The target was ABC-three component system middle component 4, from the Bacillus cereus group.

Target sequence: MRNLPFIIPNLELNFRISMILIILLHLSTTKKGNMHLTIDRINMYDFLLKHPQVLKELLKKEKKKELILQENEFNNVEELFPNYSFQTKQKEIKKILIILSSFNYVSISIEKDIFFTITEEGINSITEVDAEFKKRADELCILMKSLQSMSTNQLHLKVQNIIKGETNR

Starting minibinder, 75 residues: MKTVYEYVERLDPELQEKVRKFLETFSEEEKEELEEALEKIEKQGGPEVINWVFEGLDEKGEAVTYIIWRKLFLN

Structure prediction before any mutation:
Amino acid sequence: MRNLPFIIPNLELNFRISMILIILLHLSTTKKGNMHLTIDRINMYDFLLKHPQVLKELLKKEKKKELILQENEFNNVEELFPNYSFQTKQKEIKKILIILSSFNYVSISIEKDIFFTITEEGINSITEVDAEFKKRADELCILMKSLQSMSTNQLHLKVQNIIKGETNR
Amino acid sequence: MKTVYEYVERLDPELQEKVRKFLETFSEEEKEELEEALEKIEKQGGPEVINWVFEGLDEKGEAVTYIIWRKLFLN
């Protein structure tokens, strides 16, 4: 078939998939080898990747390695998210994870929680991602490894407090 | 390879009827694509994952639609 069906918006979906794969690459297990990534965790890391100023402030407050922002990352602070809802993004992330699992890029483990890890085929698929985008996403995810020991509830609360501080001048 | 209806029989009873009705709108080709995808998903996550795949999807069938057309999304 020469032409694909009309699909809105292919470029945005491919970008979202690449972000999720890179999160899985770096953050799916802890240093001790325990599975780490639930949908809630993936959602938090996806948010921090898209809002590097929030990540920078979080790392500073947790006394972790400093994040030096790129010029284009400065403008993300102007967006206000006083009613940010993780529920809407969770459904979207679930759809992406199902797609990735159907390609054998993601493995799903059901224990006390539902955990997601990347497969060898998923790792190989990342080599097709734009090198400049991947390099920056890799750098940010590596910094976020230091946040894995924080509970999901603490991470959520600390991020919300930073967002409120930025909106409550 | 299991048919899509063999997967449906293993779902929670409340989910089975909704999914059966939804699947009746699919062509045989679409059902085959779904079967292929579910086989790969089950291989990666075991049988309980299939129920999770269909949970919360029945309002619009979006995730099932994405599964069927998955090859078009990952060019």

Nothing was tested at the bench, so all structures and effects on binding are computational predictions.

The first candidate, V49A with W69Y, seemed in the prediction to hurt binding badly. In the template, the best design so far, V49 of helix 4 lay against the target's strand residues I108 and I110, while W69 of helix 5 only grazed target P5. Alanine may have left the isoleucines poorly covered, but the candidate could not be docked reliably, and neither substitution was kept.

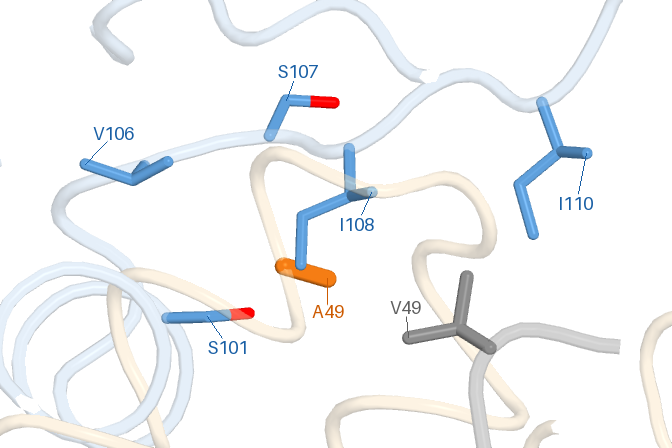
V49A on the template's pose near target I108 and I110, with the old side chain gray, the new one orange and target residues blue. Each close-up shows one of several predicted models, with close polar atoms joined by dashes; the text goes by what most predictions agree on, which may be fewer bonds.

G61Q with W69Y left the binder a much weaker one by prediction. G61 sat in a loop with no lasting target contact, and no trustworthy pose emerged. The loop may have needed glycine's backbone freedom, though W69Y, shared with the previous candidate, was also suspect.

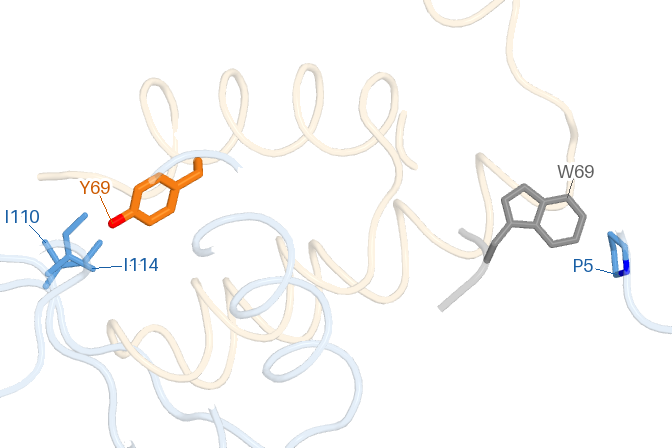
W69Y on the template's pose, with target P5, I110 and I114.

I68L with K71R left computed affinity about where it was. Neither helix 5 position held a steady target contact before or after, and both substitutions conserved side-chain character. The pose shifted and binder F73 reached target I17, but the template stayed.

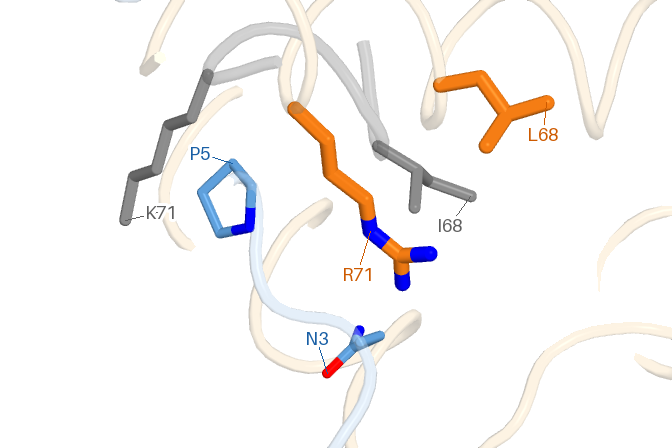
K71R and I68L near target N3 and P5, with the old binder laid onto the new pose.

With W52M and N75V, the complex was expected to be far less stable. W52 of helix 4 had packed against target K94, I98, I108, I114 and F116 and made a backbone hydrogen bond with K94, whereas the terminal N75 had no regular partner. No dependable pose remained, plausibly because a slender methionine could not replace the broad indole.

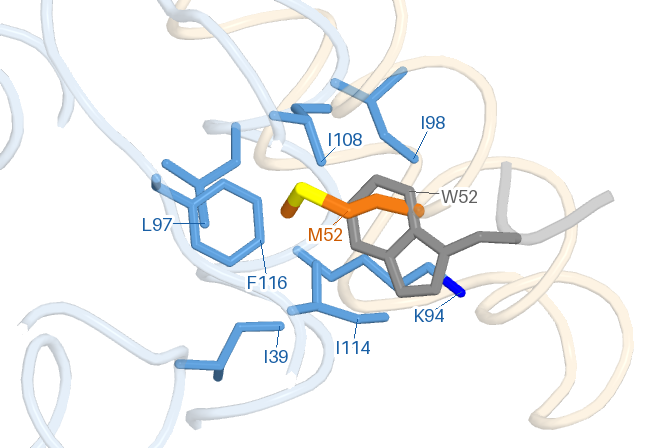
W52M on the template's pose, among target K94, I98, I108, I114 and F116.

When I68L and W69Y were made together, predicted recognition of the target continued essentially unaltered. L68 brushed target R2, and Y69 traded the tryptophan's glancing contact with P5 for packing on target L4. Binder T25, F26 and E30 also engaged R2, through a hydrogen bond, packing and a salt bridge respectively. The template stayed, but tyrosine was evidently tolerable, which pointed to V49A and G61Q as the earlier liabilities.

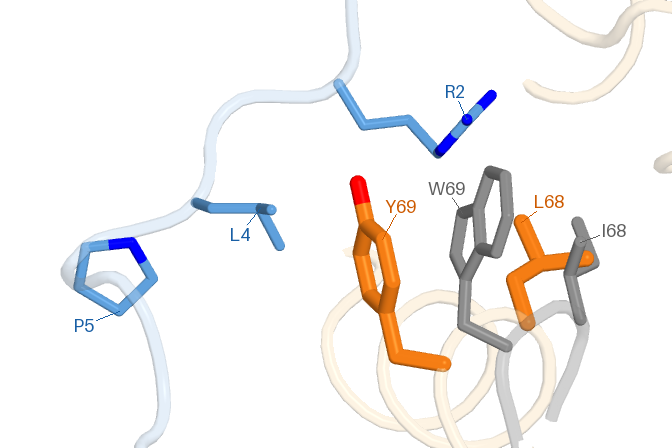
W69Y and I68L beside target R2, L4 and P5.

Swapping in A63E and W69Y gave a stronger predicted binder. In helix 5, A63 had scarcely reached target I98, whereas the longer glutamate lay against target K95. Y69 again packed on L4, and binder T25 and F26 again met R2. Since similar contacts with the target's N-terminal loop had brought no gain before, A63E probably contributed, though it was not tried alone. This candidate became the template.

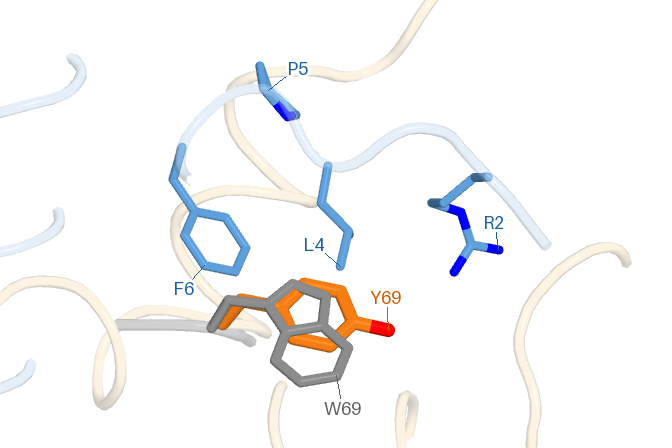
W69Y with target R2, L4, P5 and F6.

G45V with Y66I appeared to damage modelled binding severely. G45 of helix 3 had just touched target I108, and Y66 of helix 5 had spanned target P5, K95 and I99. Valine may have crowded the first site, or isoleucine fallen short at the second; without a credible pose I could not tell.

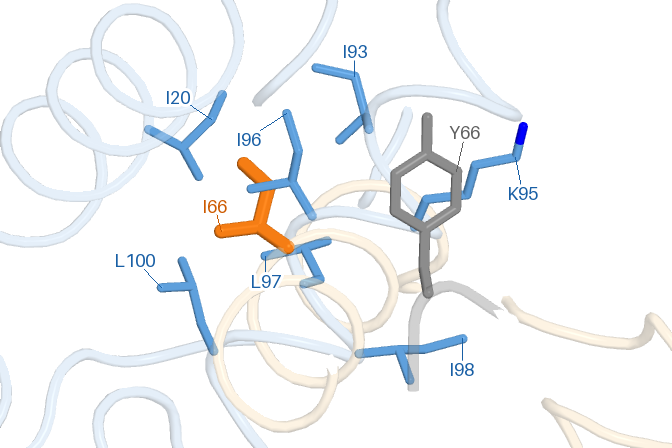
Y66I on the template's pose, near target K95, I96, L97 and I98.

E55D with E62A made for a far weaker binder in the calculation. Loop residue E55 had formed a backbone hydrogen bond with target K94, and E62 of helix 5 a salt bridge with K95. The candidate bound differently, with D55 pairing with K95 and A62 resting on target K91. Shortening one acid and removing the other apparently disturbed their fit to these lysines.

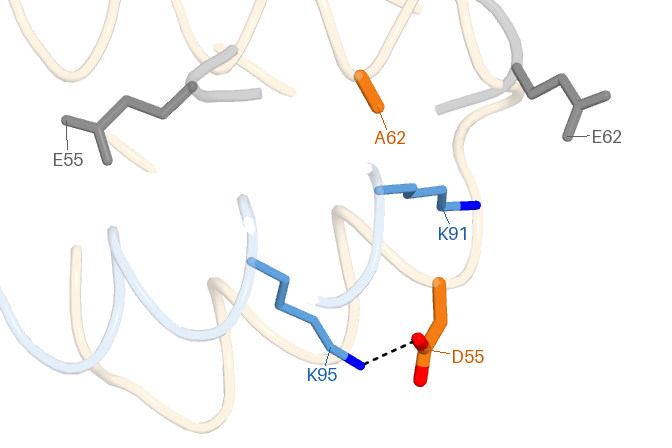
E55D and E62A with target K91 and K95, the old binder laid onto the new pose.

V49P with F73Y sharply weakened predicted affinity. V49 had covered target I108 and I110, and F73 of helix 5 had packed on target F6, L13 and I99. In the altered pose, P49 lay far away on target S18, S125 and I126, and Y73 had no stable contact. Proline could have distorted helix 4, and a hydroxyl may have suited the nonpolar site at 73 poorly.

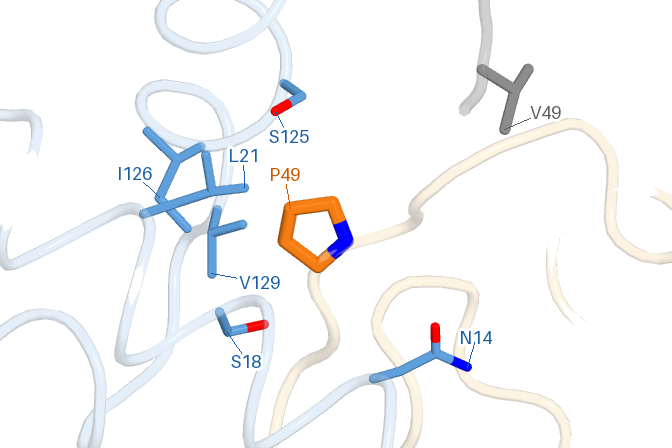
V49P near target S18, S125 and I126, with the old binder laid onto the new pose.

Once the binder acquired Q44E and W52E, the computed complex was much less stable. Q44 of helix 3 had hydrogen-bonded to target N104, and glutamate lacks its amide donor. W52E put a charge into the largely hydrophobic site around target I98, I108, I114 and F116. As with methionine, no convincing pose was found, consistent with a need for the large ring.

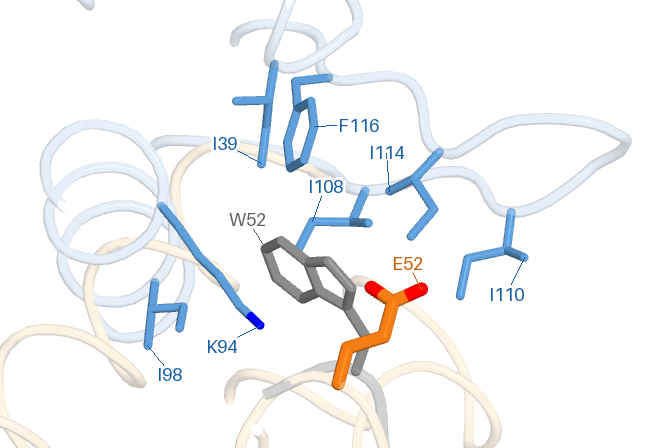
W52E on the template's pose, among target I98, I108, I114 and F116.

With E48F and K71L, modelled recognition deteriorated greatly. E48 of helix 4 had skimmed target I110, and K71 in this template packed on target F103. Both substitutions exchanged a charge for a hydrophobic group, but the candidate had no well-defined placement, and the old contacts did not explain so large a loss.

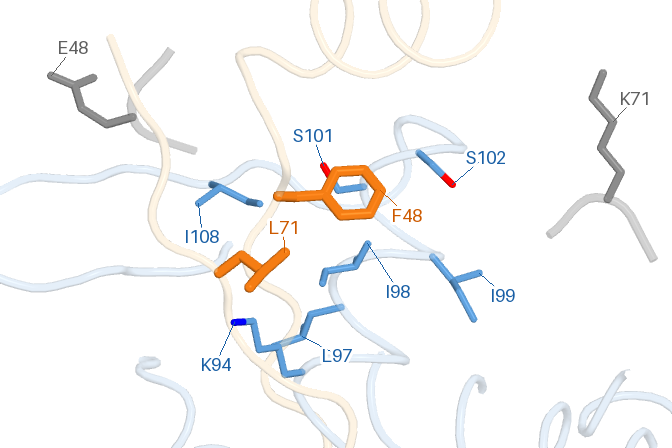
E48F and K71L on the template's pose, with target residues including I98, I99, S102 and I108.

Introducing V49L and G56Q was predicted to leave a much poorer binder of the target. V49 had rested on target I108 and I110, and loop residue G56 had lightly touched target K91. The pose became uncertain. Alanine, proline and leucine at 49 had now all accompanied large losses, suggesting a close fit for valine, although losing the glycine could also have mattered here.

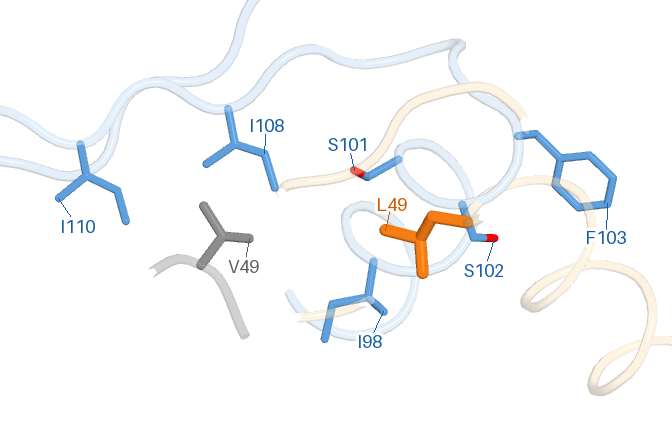
V49L on the template's pose, near target I108 and I110.

A37K with L74I seemed very harmful to computed binding. A37 of helix 3 had made marginal contact with target S102, and L74, in the binder's tail, had packed on target I17 and F103. No reliable complex was obtained. Lysine may have lacked room, or isoleucine's branching may have changed the tail's fit.

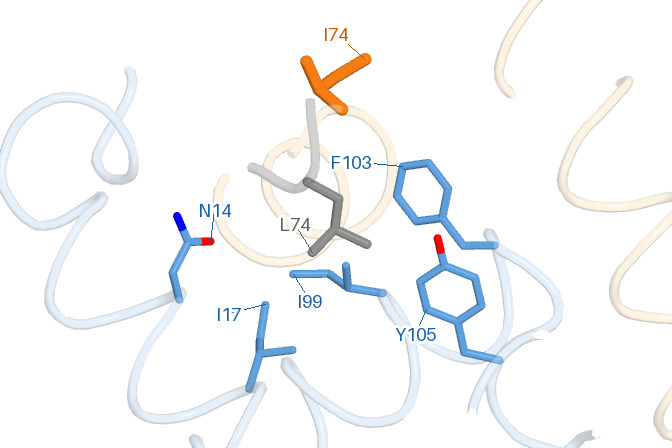
L74I on the template's pose, with target I17, I99 and F103.

E63L with N75H left an about equally good binder in the model. L63 kept the glutamate's packing on target K95 and added I98, while H75 brushed target N10, where asparagine had held no contact. Position 63 therefore seemed to need reach toward K95 more than negative charge. The template was retained.

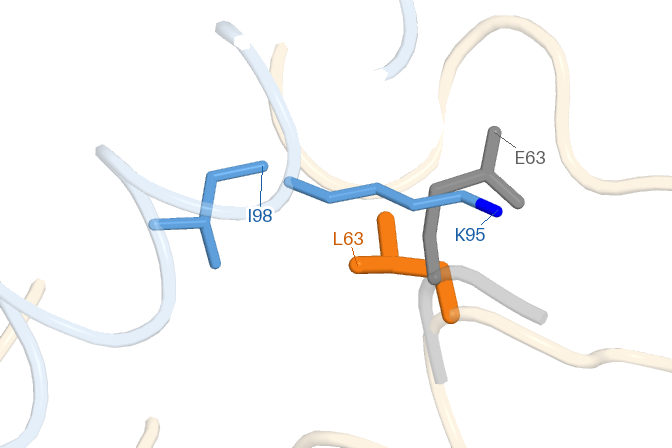
E63L with target K95 and I98.

R70F with L72I greatly reduced expected affinity. In helix 5, R70 had packed on target F103, and L72 on target F6. The candidate could not be placed with any certainty. A rigid ring may not have reproduced arginine's flexible fit, and a beta-branched residue may have unsettled the end of the helix.

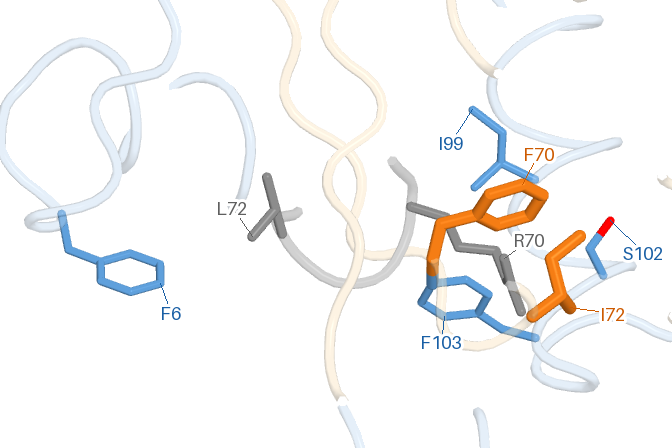
R70F and L72I with target F6, I99, S102 and F103.

Given F73L and L74I, the complex was predicted to be more stable. L73 kept the phenylalanine's contacts with target F6 and L13 but gave up I99, which I74 picked up while retaining I17 and F103. The two aliphatic side chains perhaps shared this hydrophobic surface more comfortably. The result also cast A37K as the likelier cause of the earlier loss with L74I. This candidate became the template.

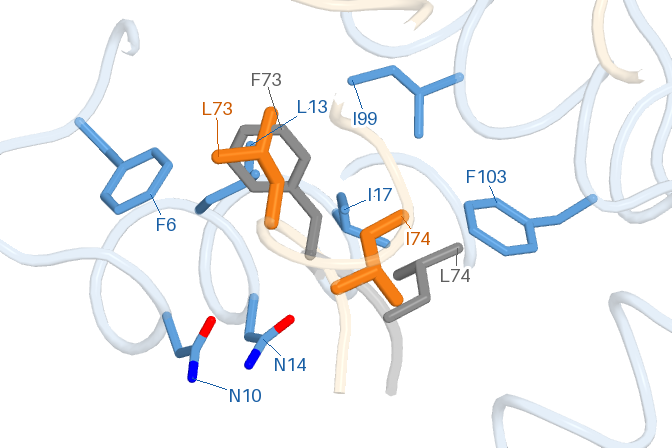
F73L and L74I against target F6, L13, I17, I99 and F103.

When K40V and V64I were made, predicted recognition improved. In helix 3, K40 had packed on target S102, and the compact, uncharged valine touched both S102 and N104. Position 64 in helix 5 had no persistent target contact either way, so any effect there was probably indirect. Binder D58 gained a salt bridge with target K91, while Q44 lost its backbone hydrogen bond with target S107. Neither substitution could be credited alone, and both were kept.

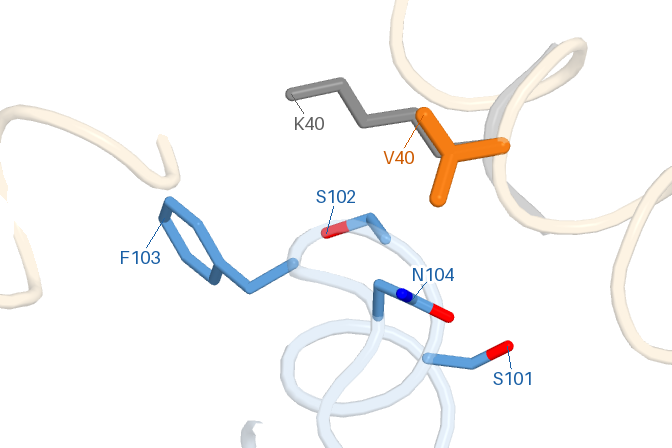
K40V beside target S101, S102, F103 and N104.

The best design overall thus carried K40V, A63E, V64I, W69Y, F73L and L74I. It was predicted to bind far better than the starting design, with a confidently modelled interface.

Final sequence: MKTVYEYVERLDPELQEKVRKFLETFSEEEKEELEEALEVIEKQGGPEVINWVFEGLDEKGEEITYIIYRKLLIN

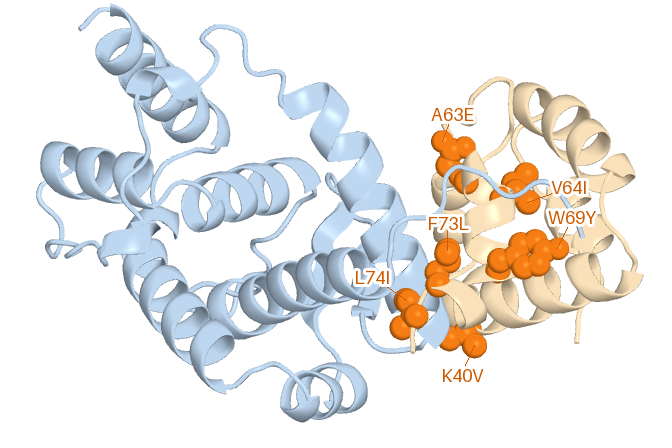
The final complex, with the target pale blue, the binder pale orange and the side chains that differ from the start as orange spheres.

For this target, the predictions favored a hydrophobic centre, with tryptophan at binder position 52 against target I98, I108, I114 and F116, valine at 49 on I108 and I110, and V53 and I67 covering I98. A second patch, around target L13, I17, I99 and F103, suited leucine at binder 73 and isoleucine at 74, with the long side chains of R70 and K71 lying on F103. Tyrosines at 66 and 69, together with T25, F26 and E30, met the target's N-terminal loop.

At the edges, the models favored valine at binder 40 and glutamine at 44 beside target N104, and acidic residues near target K91, K94 and K95, although leucine served about as well as glutamate at 63. They argued against replacing binder W52 or V49, trimming the acids at 55 and 62 together, or putting larger side chains at A37 and glycines 45, 56 and 61. Because substitutions always came in pairs, these preferences for individual positions remained inferences.